The target is a YbjN domain-containing protein from Dermabacteraceae: MPNGHSHDAAPAGNKLTIERLEESLERLGYAFVEDDDTPNVLRARFDHYPFTFAVAGEHSHILVVRGRWDELLSVQQKLEATRLCNHWNMERMWPKVYVRRENDSALGVYGELVFDYYYGVSDEAIDRAITCALSTTVAFFSSLSSQVSDQDEADT

The starting binder is a nanobody, numbered sequentially: QVQLQESGGGLVQPGGSLRLSCAASGDLRRVVAVGWYRQAPGHQRELVAVKAQGSYIKYTESVKGRFTISRDNARKMVYLQMNSLKPEDTAVYYCNAKVLRARGDWGGDDDYWGQGTQVTVSS

All structures and binding changes here are computed predictions, not measurements.

The first variant edits the binder with Val32Tyr, Gln53Tyr and Ala102Asn. Val32 rests on target Arg45, and Ala102 shares a backbone hydrogen bond with target Asp36. Gln53 lies against target Tyr30, Ala31 and Phe46 and hydrogen-bonds to the target backbone at Ala31, Arg45 and Asp47. Swap in all three and predicted binding ends up far weaker, so the starting design remains the baseline. No reliable binding mode emerges. Disrupting the Gln53 network is a plausible cause, though the edits are not separated here.

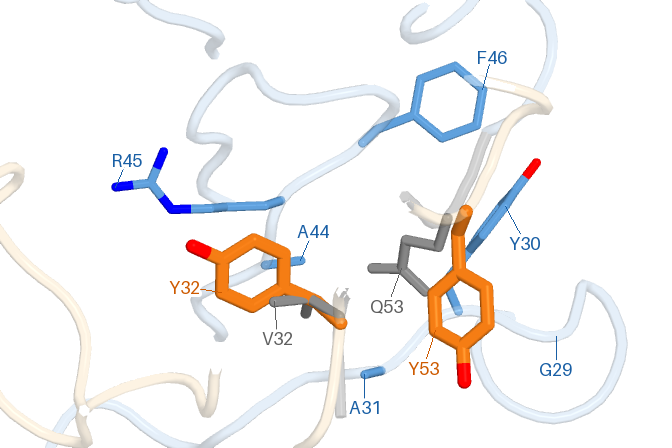
Gln53Tyr and Val32Tyr near target Tyr30, Ala31, Arg45 and Phe46, with old side chains gray, new ones orange and target residues blue. Throughout, dashed lines are the polar contacts of just the one model drawn; some don't hold up in repeat predictions, and the text doesn't count them.

Val99Leu enlarges a CDR3 residue that has no lasting contact with the target. Swapping it in is expected to leave the nanobody about as good a binder, and it is not kept. Leucine makes no steady contact either, which may explain the tolerance. Target Arg45 gains packing from binder Leu100 but loses a hydrogen bond from the binder's Gly107 backbone.

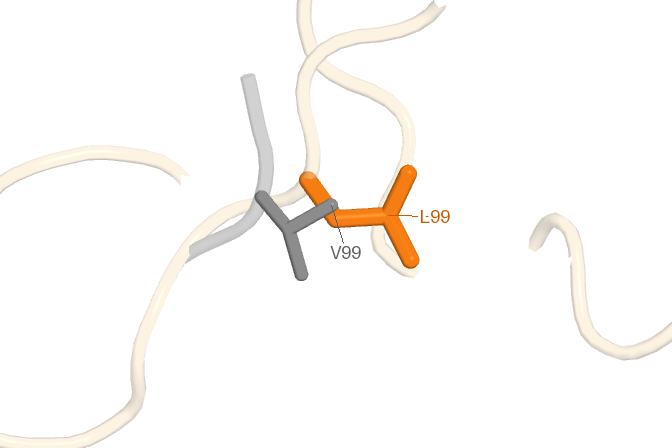
Val99Leu, with no target residue near enough to draw.

Arg29Gln, Val31Thr and Arg103Pro change peripheral binder residues: Arg29 grazes target Ala31 and Phe32, Val31 grazes target Ala31, and Arg103 brushes target Asp36 and Asp37. When these edits enter the baseline, predicted binding is greatly weakened, and they are dropped. The variant cannot be placed with confidence. Such light contacts hardly explain this, although proline may distort CDR3, and losing arginines could hurt beside an acidic target loop.

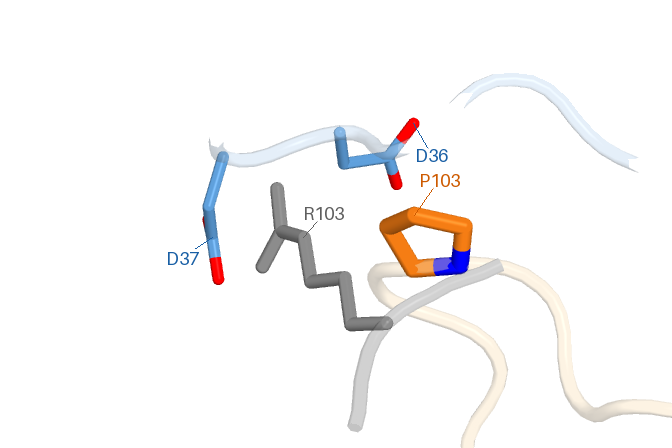
Arg103Pro, overlaid on the baseline pose, beside target Asp36 and Asp37.

Ala52Gly removes a CDR2 methyl group that sits against target Asp47. The variant's predicted affinity decreases, so alanine stays. Glycine only skims target Asp47, suggesting that the methyl supplies useful packing or steadies the binder's loop.

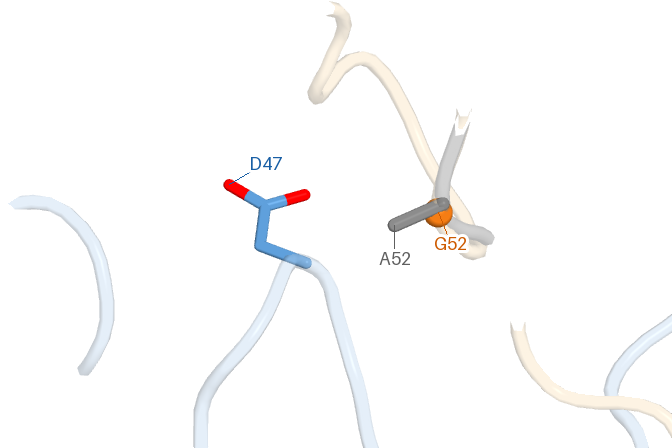
Ala52Gly beside target Asp47.

Gln53Met alone replaces the binder glutamine that nestles against target Tyr30, Ala31 and Phe46 and bonds to the target backbone. Swap it in and the nanobody ends up a far weaker binder in the prediction, so glutamine stays. No dependable pose is found. Methionine has similar reach but no amide, so this site probably needs hydrogen bonding as well as bulk.

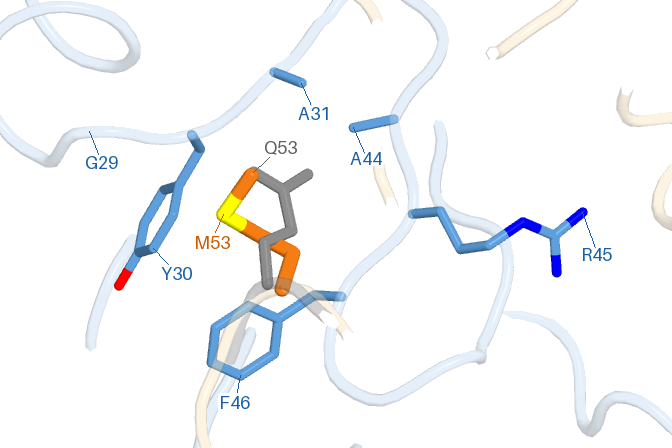
Gln53Met among target Tyr30, Ala31, Arg45 and Phe46.

Gly107Pro, Gly108Tyr and Asp109Phe alter the CDR3 stretch facing target Arg45. Gly107 bonds to that arginine through its backbone, Gly108 brushes it, and Asp109 lies against it in a salt bridge. Swapping these in is predicted to leave a much weaker binder, and the baseline stands. The bound arrangement becomes uncertain. Losing the charge pair or glycine's backbone freedom could be responsible.

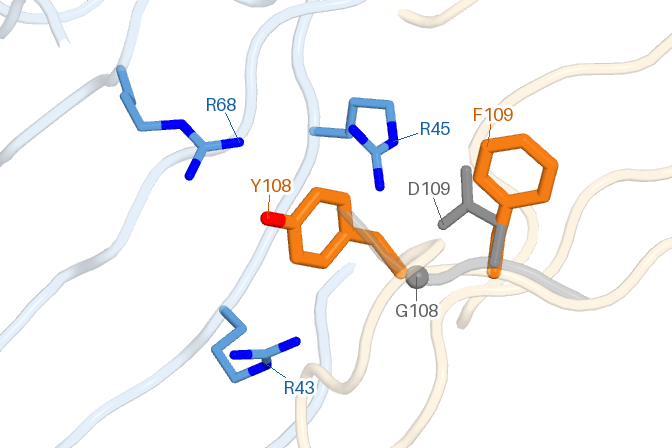
Gly108Tyr and Asp109Phe, overlaid on the baseline pose, with target Arg43, Arg45 and Arg68.

Ala102Gly trims the CDR3 residue whose backbone pairs with that of target Asp36. When it is introduced, modelled binding improves, and this variant becomes the baseline. The same hydrogen bond persists, so the contacts do not explain the gain. Glycine may let the loop make that bond with less strain.

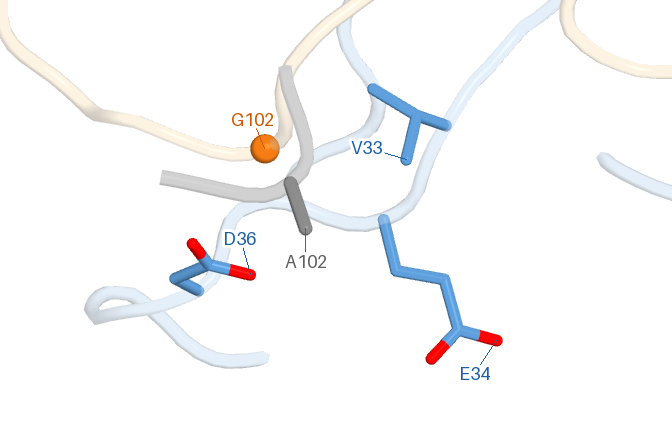
Ala102Gly near target Val33, Glu34 and Asp36.

Ala33Ser adds a hydroxyl to a CDR1 residue with no persistent target contact. The variant's computed affinity is roughly maintained, and the edit is not carried forward. Serine finds no steady partner on the target, which probably leaves its hydroxyl little to contribute.

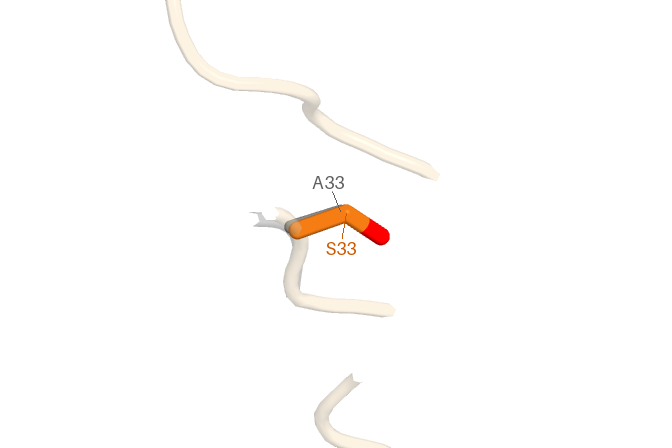
Ala33Ser, with no target residue within drawing range.

Gly102Phe, Gly107Asp and Asp109His come together in CDR3. In this baseline, Gly102 bonds to the backbone of target Asp36, Gly107 grazes target Arg45, and Asp109 forms the salt bridge to that arginine. Swap them in and expected binding ends up far weaker, so none is kept. There is no trustworthy pose to inspect. Phenylalanine may crowd the loop, and histidine lacks the negative charge that suits arginine.

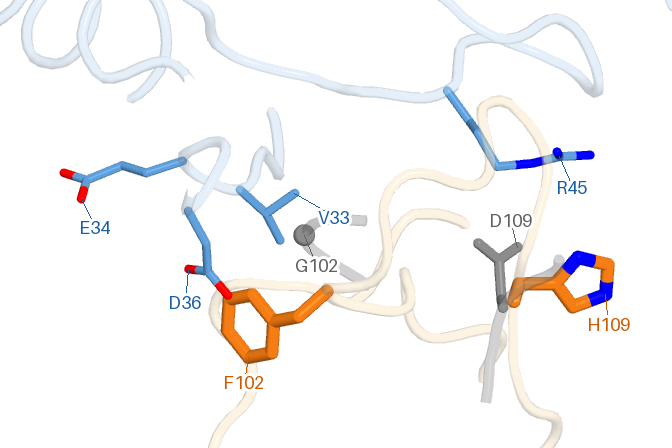
Gly102Phe and Asp109His with target Val33, Glu34, Asp36 and Arg45.

Val31Leu, Ala52Asn and Asp109Trp each add bulk to the binder. Val31 lightly touches target Ala31, Ala52 rests on target Asp47, and Asp109 pairs with target Arg45. Swapping them in leaves a far weaker predicted binder, and the baseline is unchanged. Its placement on the target is unresolved. Salt bridge loss is again a suspect, but crowding at binder position 52 could also matter.

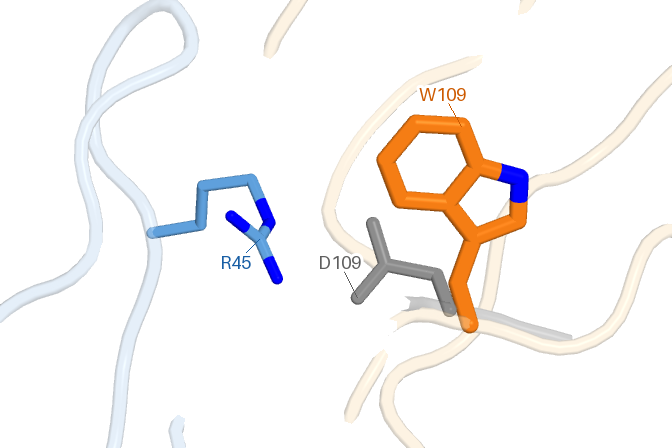
Asp109Trp, overlaid on the baseline pose, beside target Arg45.

Arg30Thr, Val32Tyr and Val99Lys span CDR1 and CDR3. Arg30 leans on target Val33 and Val32 on target Arg45, while Val99 has no regular partner. When these edits are introduced, predicted binding improves, and all three join the baseline. Thr30 and Tyr32 keep those partners, and Lys99 makes no steady contact. Binder Leu100 adds packing against target Ala31 and Arg45, and binder Trp106 reaches target Gly108. Meanwhile, binder Ser55 and Tyr56 lose their backbone bonds to target Asp47, and Tyr56 leaves target His48. An aromatic ring against arginine may help, though no edit is isolated. Val32Tyr evidently can be accommodated, which points to its companions as the first variant's problem.

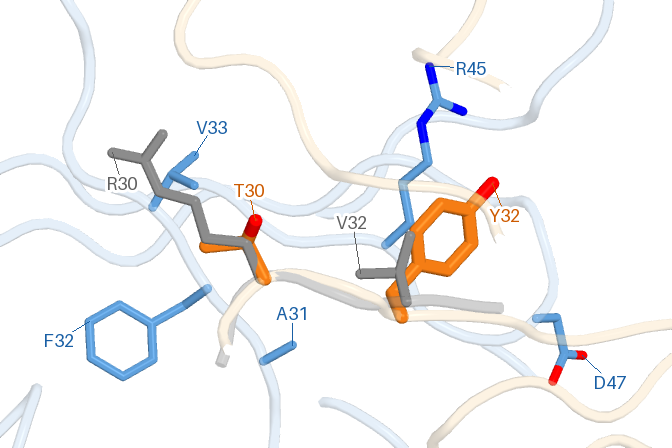
Arg30Thr and Val32Tyr near target Ala31, Phe32, Val33, Arg45 and Asp47.

Ala33Ser returns on this baseline, where binder Ala33 still lacks a stable target contact. The variant's modelled affinity is about the same, so alanine is retained. Serine again has no steady partner. Elsewhere, binder Gly104 gains a backbone bond to target Arg68 and binder Trp106 meets target Glu71, while binder Gly107 loses its bond to target Arg45. These shifts may offset one another.

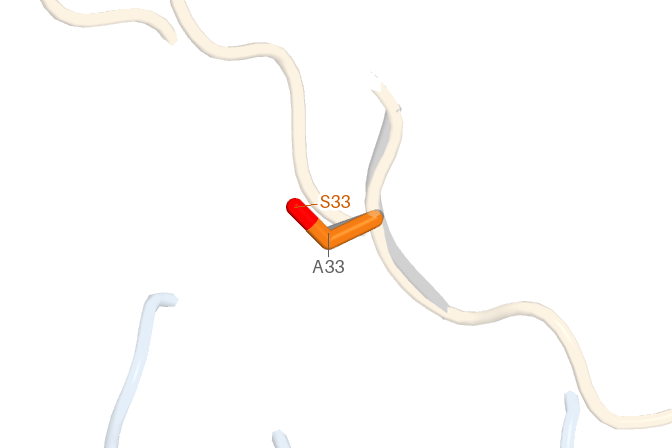
Ala33Ser, with no target residue close enough to show.

Ile57Thr puts a smaller, polar side chain at a CDR2 position that does not consistently touch the target. Swap it in and the nanobody is predicted to bind much like the baseline, which stays as it is. Threonine also makes no lasting contact, likely the reason it matters little.

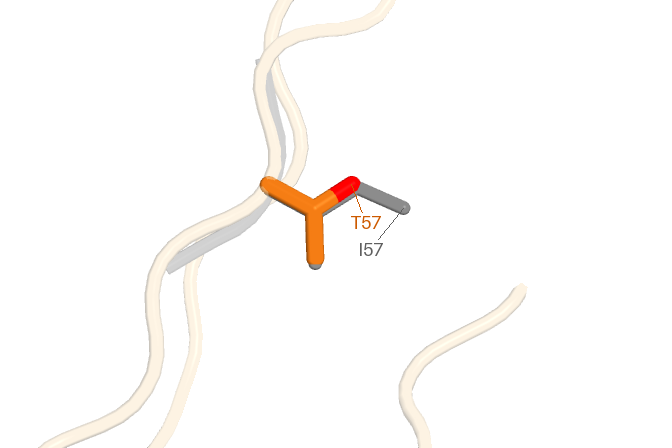
Ile57Thr, with no target residue near enough to appear.

Ala33Ser and Ile57Thr are now combined with Tyr56Leu. Of the old binder residues, only Tyr56 steadily touches the target, at Asp47. Swapping in the set is expected to leave a stronger binder, and it becomes the baseline. Leu56 lies against target Asp47 and His48 and bonds to that aspartate through its backbone. Binder Ser33 now touches and hydrogen-bonds to target His48, which binder Tyr32 also meets. Binder Ser55 bonds to target Asp47 through both backbone and side chain, while binder Gly107 loses its bond to target Arg45. Since the other two edits are neutral alone, leucine may let the loops settle around the histidine and give serine a partner, but Tyr56Leu is not tested by itself.

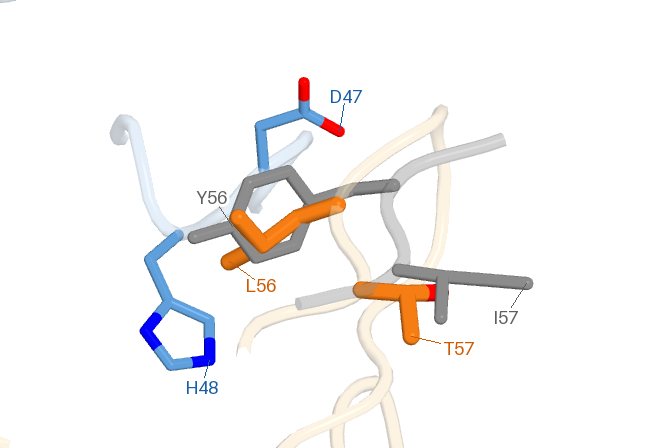
Tyr56Leu and Ile57Thr with target Asp47 and His48.

Thr30Tyr, Tyr32Ser and Gly104Ser replace binder residues that all make contact: Thr30 with target Val33, Tyr32 with target Arg45 and His48, and Gly104 through a backbone bond to target Arg68. When they are introduced, computed binding is weakened, and they are set aside. Tyr30 still meets target Val33, but Ser32 only grazes target Ala31 and Arg45, and binder Ser33 and Lys98 stop packing against target His48. New hydrogen bonds from binder Ser104 to target Arg43 and binder Gly107 to target Arg45 apparently cannot make up for the lost packing.

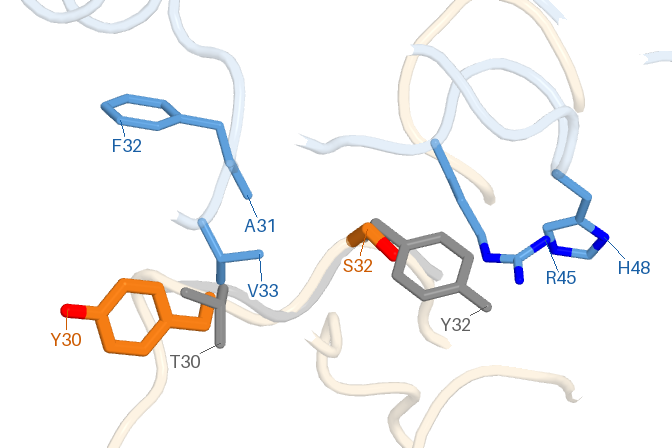
Thr30Tyr and Tyr32Ser near target Ala31, Val33, Arg45 and His48.

Gly54Asn adds a side chain where CDR2 just brushes target Phe46 and Asp47. The variant's predicted affinity is essentially maintained, and glycine stays. Asparagine settles against both residues, but binder Ser33 loses its packing against target His48, possibly an even trade.

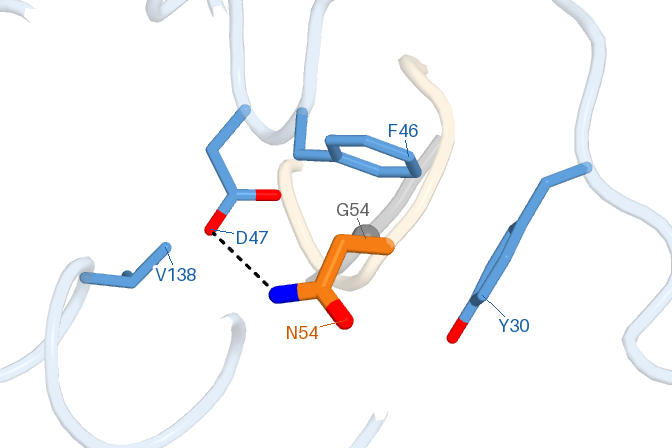
Gly54Asn among target Tyr30, Phe46, Asp47 and Val138.

Thr30Leu, Tyr32Gln and Ser55Lys alter CDR1 and CDR2. Thr30 touches target Val33, Tyr32 lies against target Arg45 and His48, and Ser55 hydrogen-bonds to target Asp47. Swap them in and modelled binding ends up far weaker, so the baseline holds. Leu30 keeps its contact, Gln32 keeps only target Arg45, and Lys55 retains only the backbone bond. Binder Ser33 and Lys98 lose packing against target His48, and binder Gly104 loses its bond to target Arg68, while binder Arg103 and Gly107 gain backbone bonds to target Arg43 and Arg45, respectively. A looser fit around target Asp47 and His48 is a likely cause.

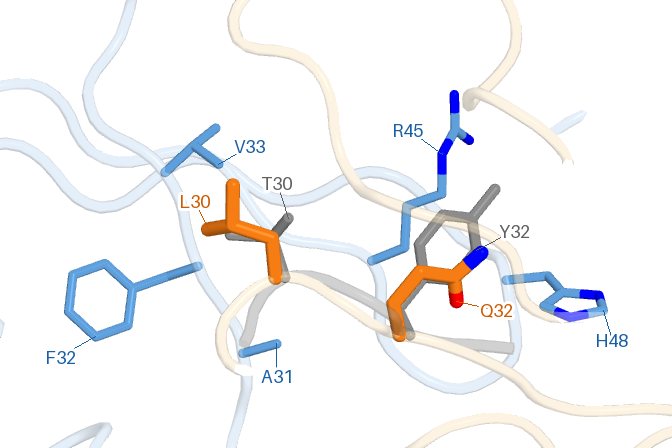
Thr30Leu and Tyr32Gln near target Val33, Arg45 and His48.

The best design carries Arg30Thr, Val32Tyr, Ala33Ser, Tyr56Leu, Ile57Thr, Val99Lys and Ala102Gly. It has a confidently modelled interface and is predicted to bind far better than the start: QVQLQESGGGLVQPGGSLRLSCAASGDLRTVYSVGWYRQAPGHQRELVAVKAQGSLTKYTESVKGRFTISRDNARKMVYLQMNSLKPEDTAVYYCNAKKLRGRGDWGGDDDYWGQGTQVTVSS

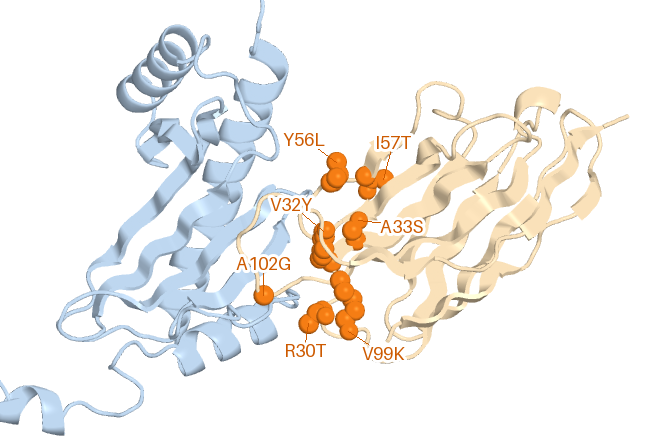
The whole final complex, with the target pale blue, the binder pale orange and side chains that differ from the start as orange spheres.

The predictions favor a binder that surrounds target Arg45, Asp47 and His48. In CDR2, they favor glutamine at 53 to hydrogen-bond to the target backbone, and alanine over glycine at 52. Supported only by combined edits are an aromatic ring at binder position 32 against target Arg45 and His48, small hydroxyl side chains at binder 33 and 55 for target His48 and Asp47, and leucine at binder 56 against both. Binder position 30 reaches target Val33 with every side chain tried.

In CDR3, the favored design has glycine at 102 pairing with the backbone of target Asp36, hydrophobic Leu100 against target residues 31 to 33, and bulky Trp106 against a patch including target Arg68 and Leu72. Binder Asp109 supplies the negative charge for target Arg45. Every variant replacing it has far weaker predicted binding, though always alongside other edits. The predictions argue against hydrophobic replacements for binder Gln53 and, less directly, against removing that salt bridge, putting proline in CDR3 or giving up packing around target His48.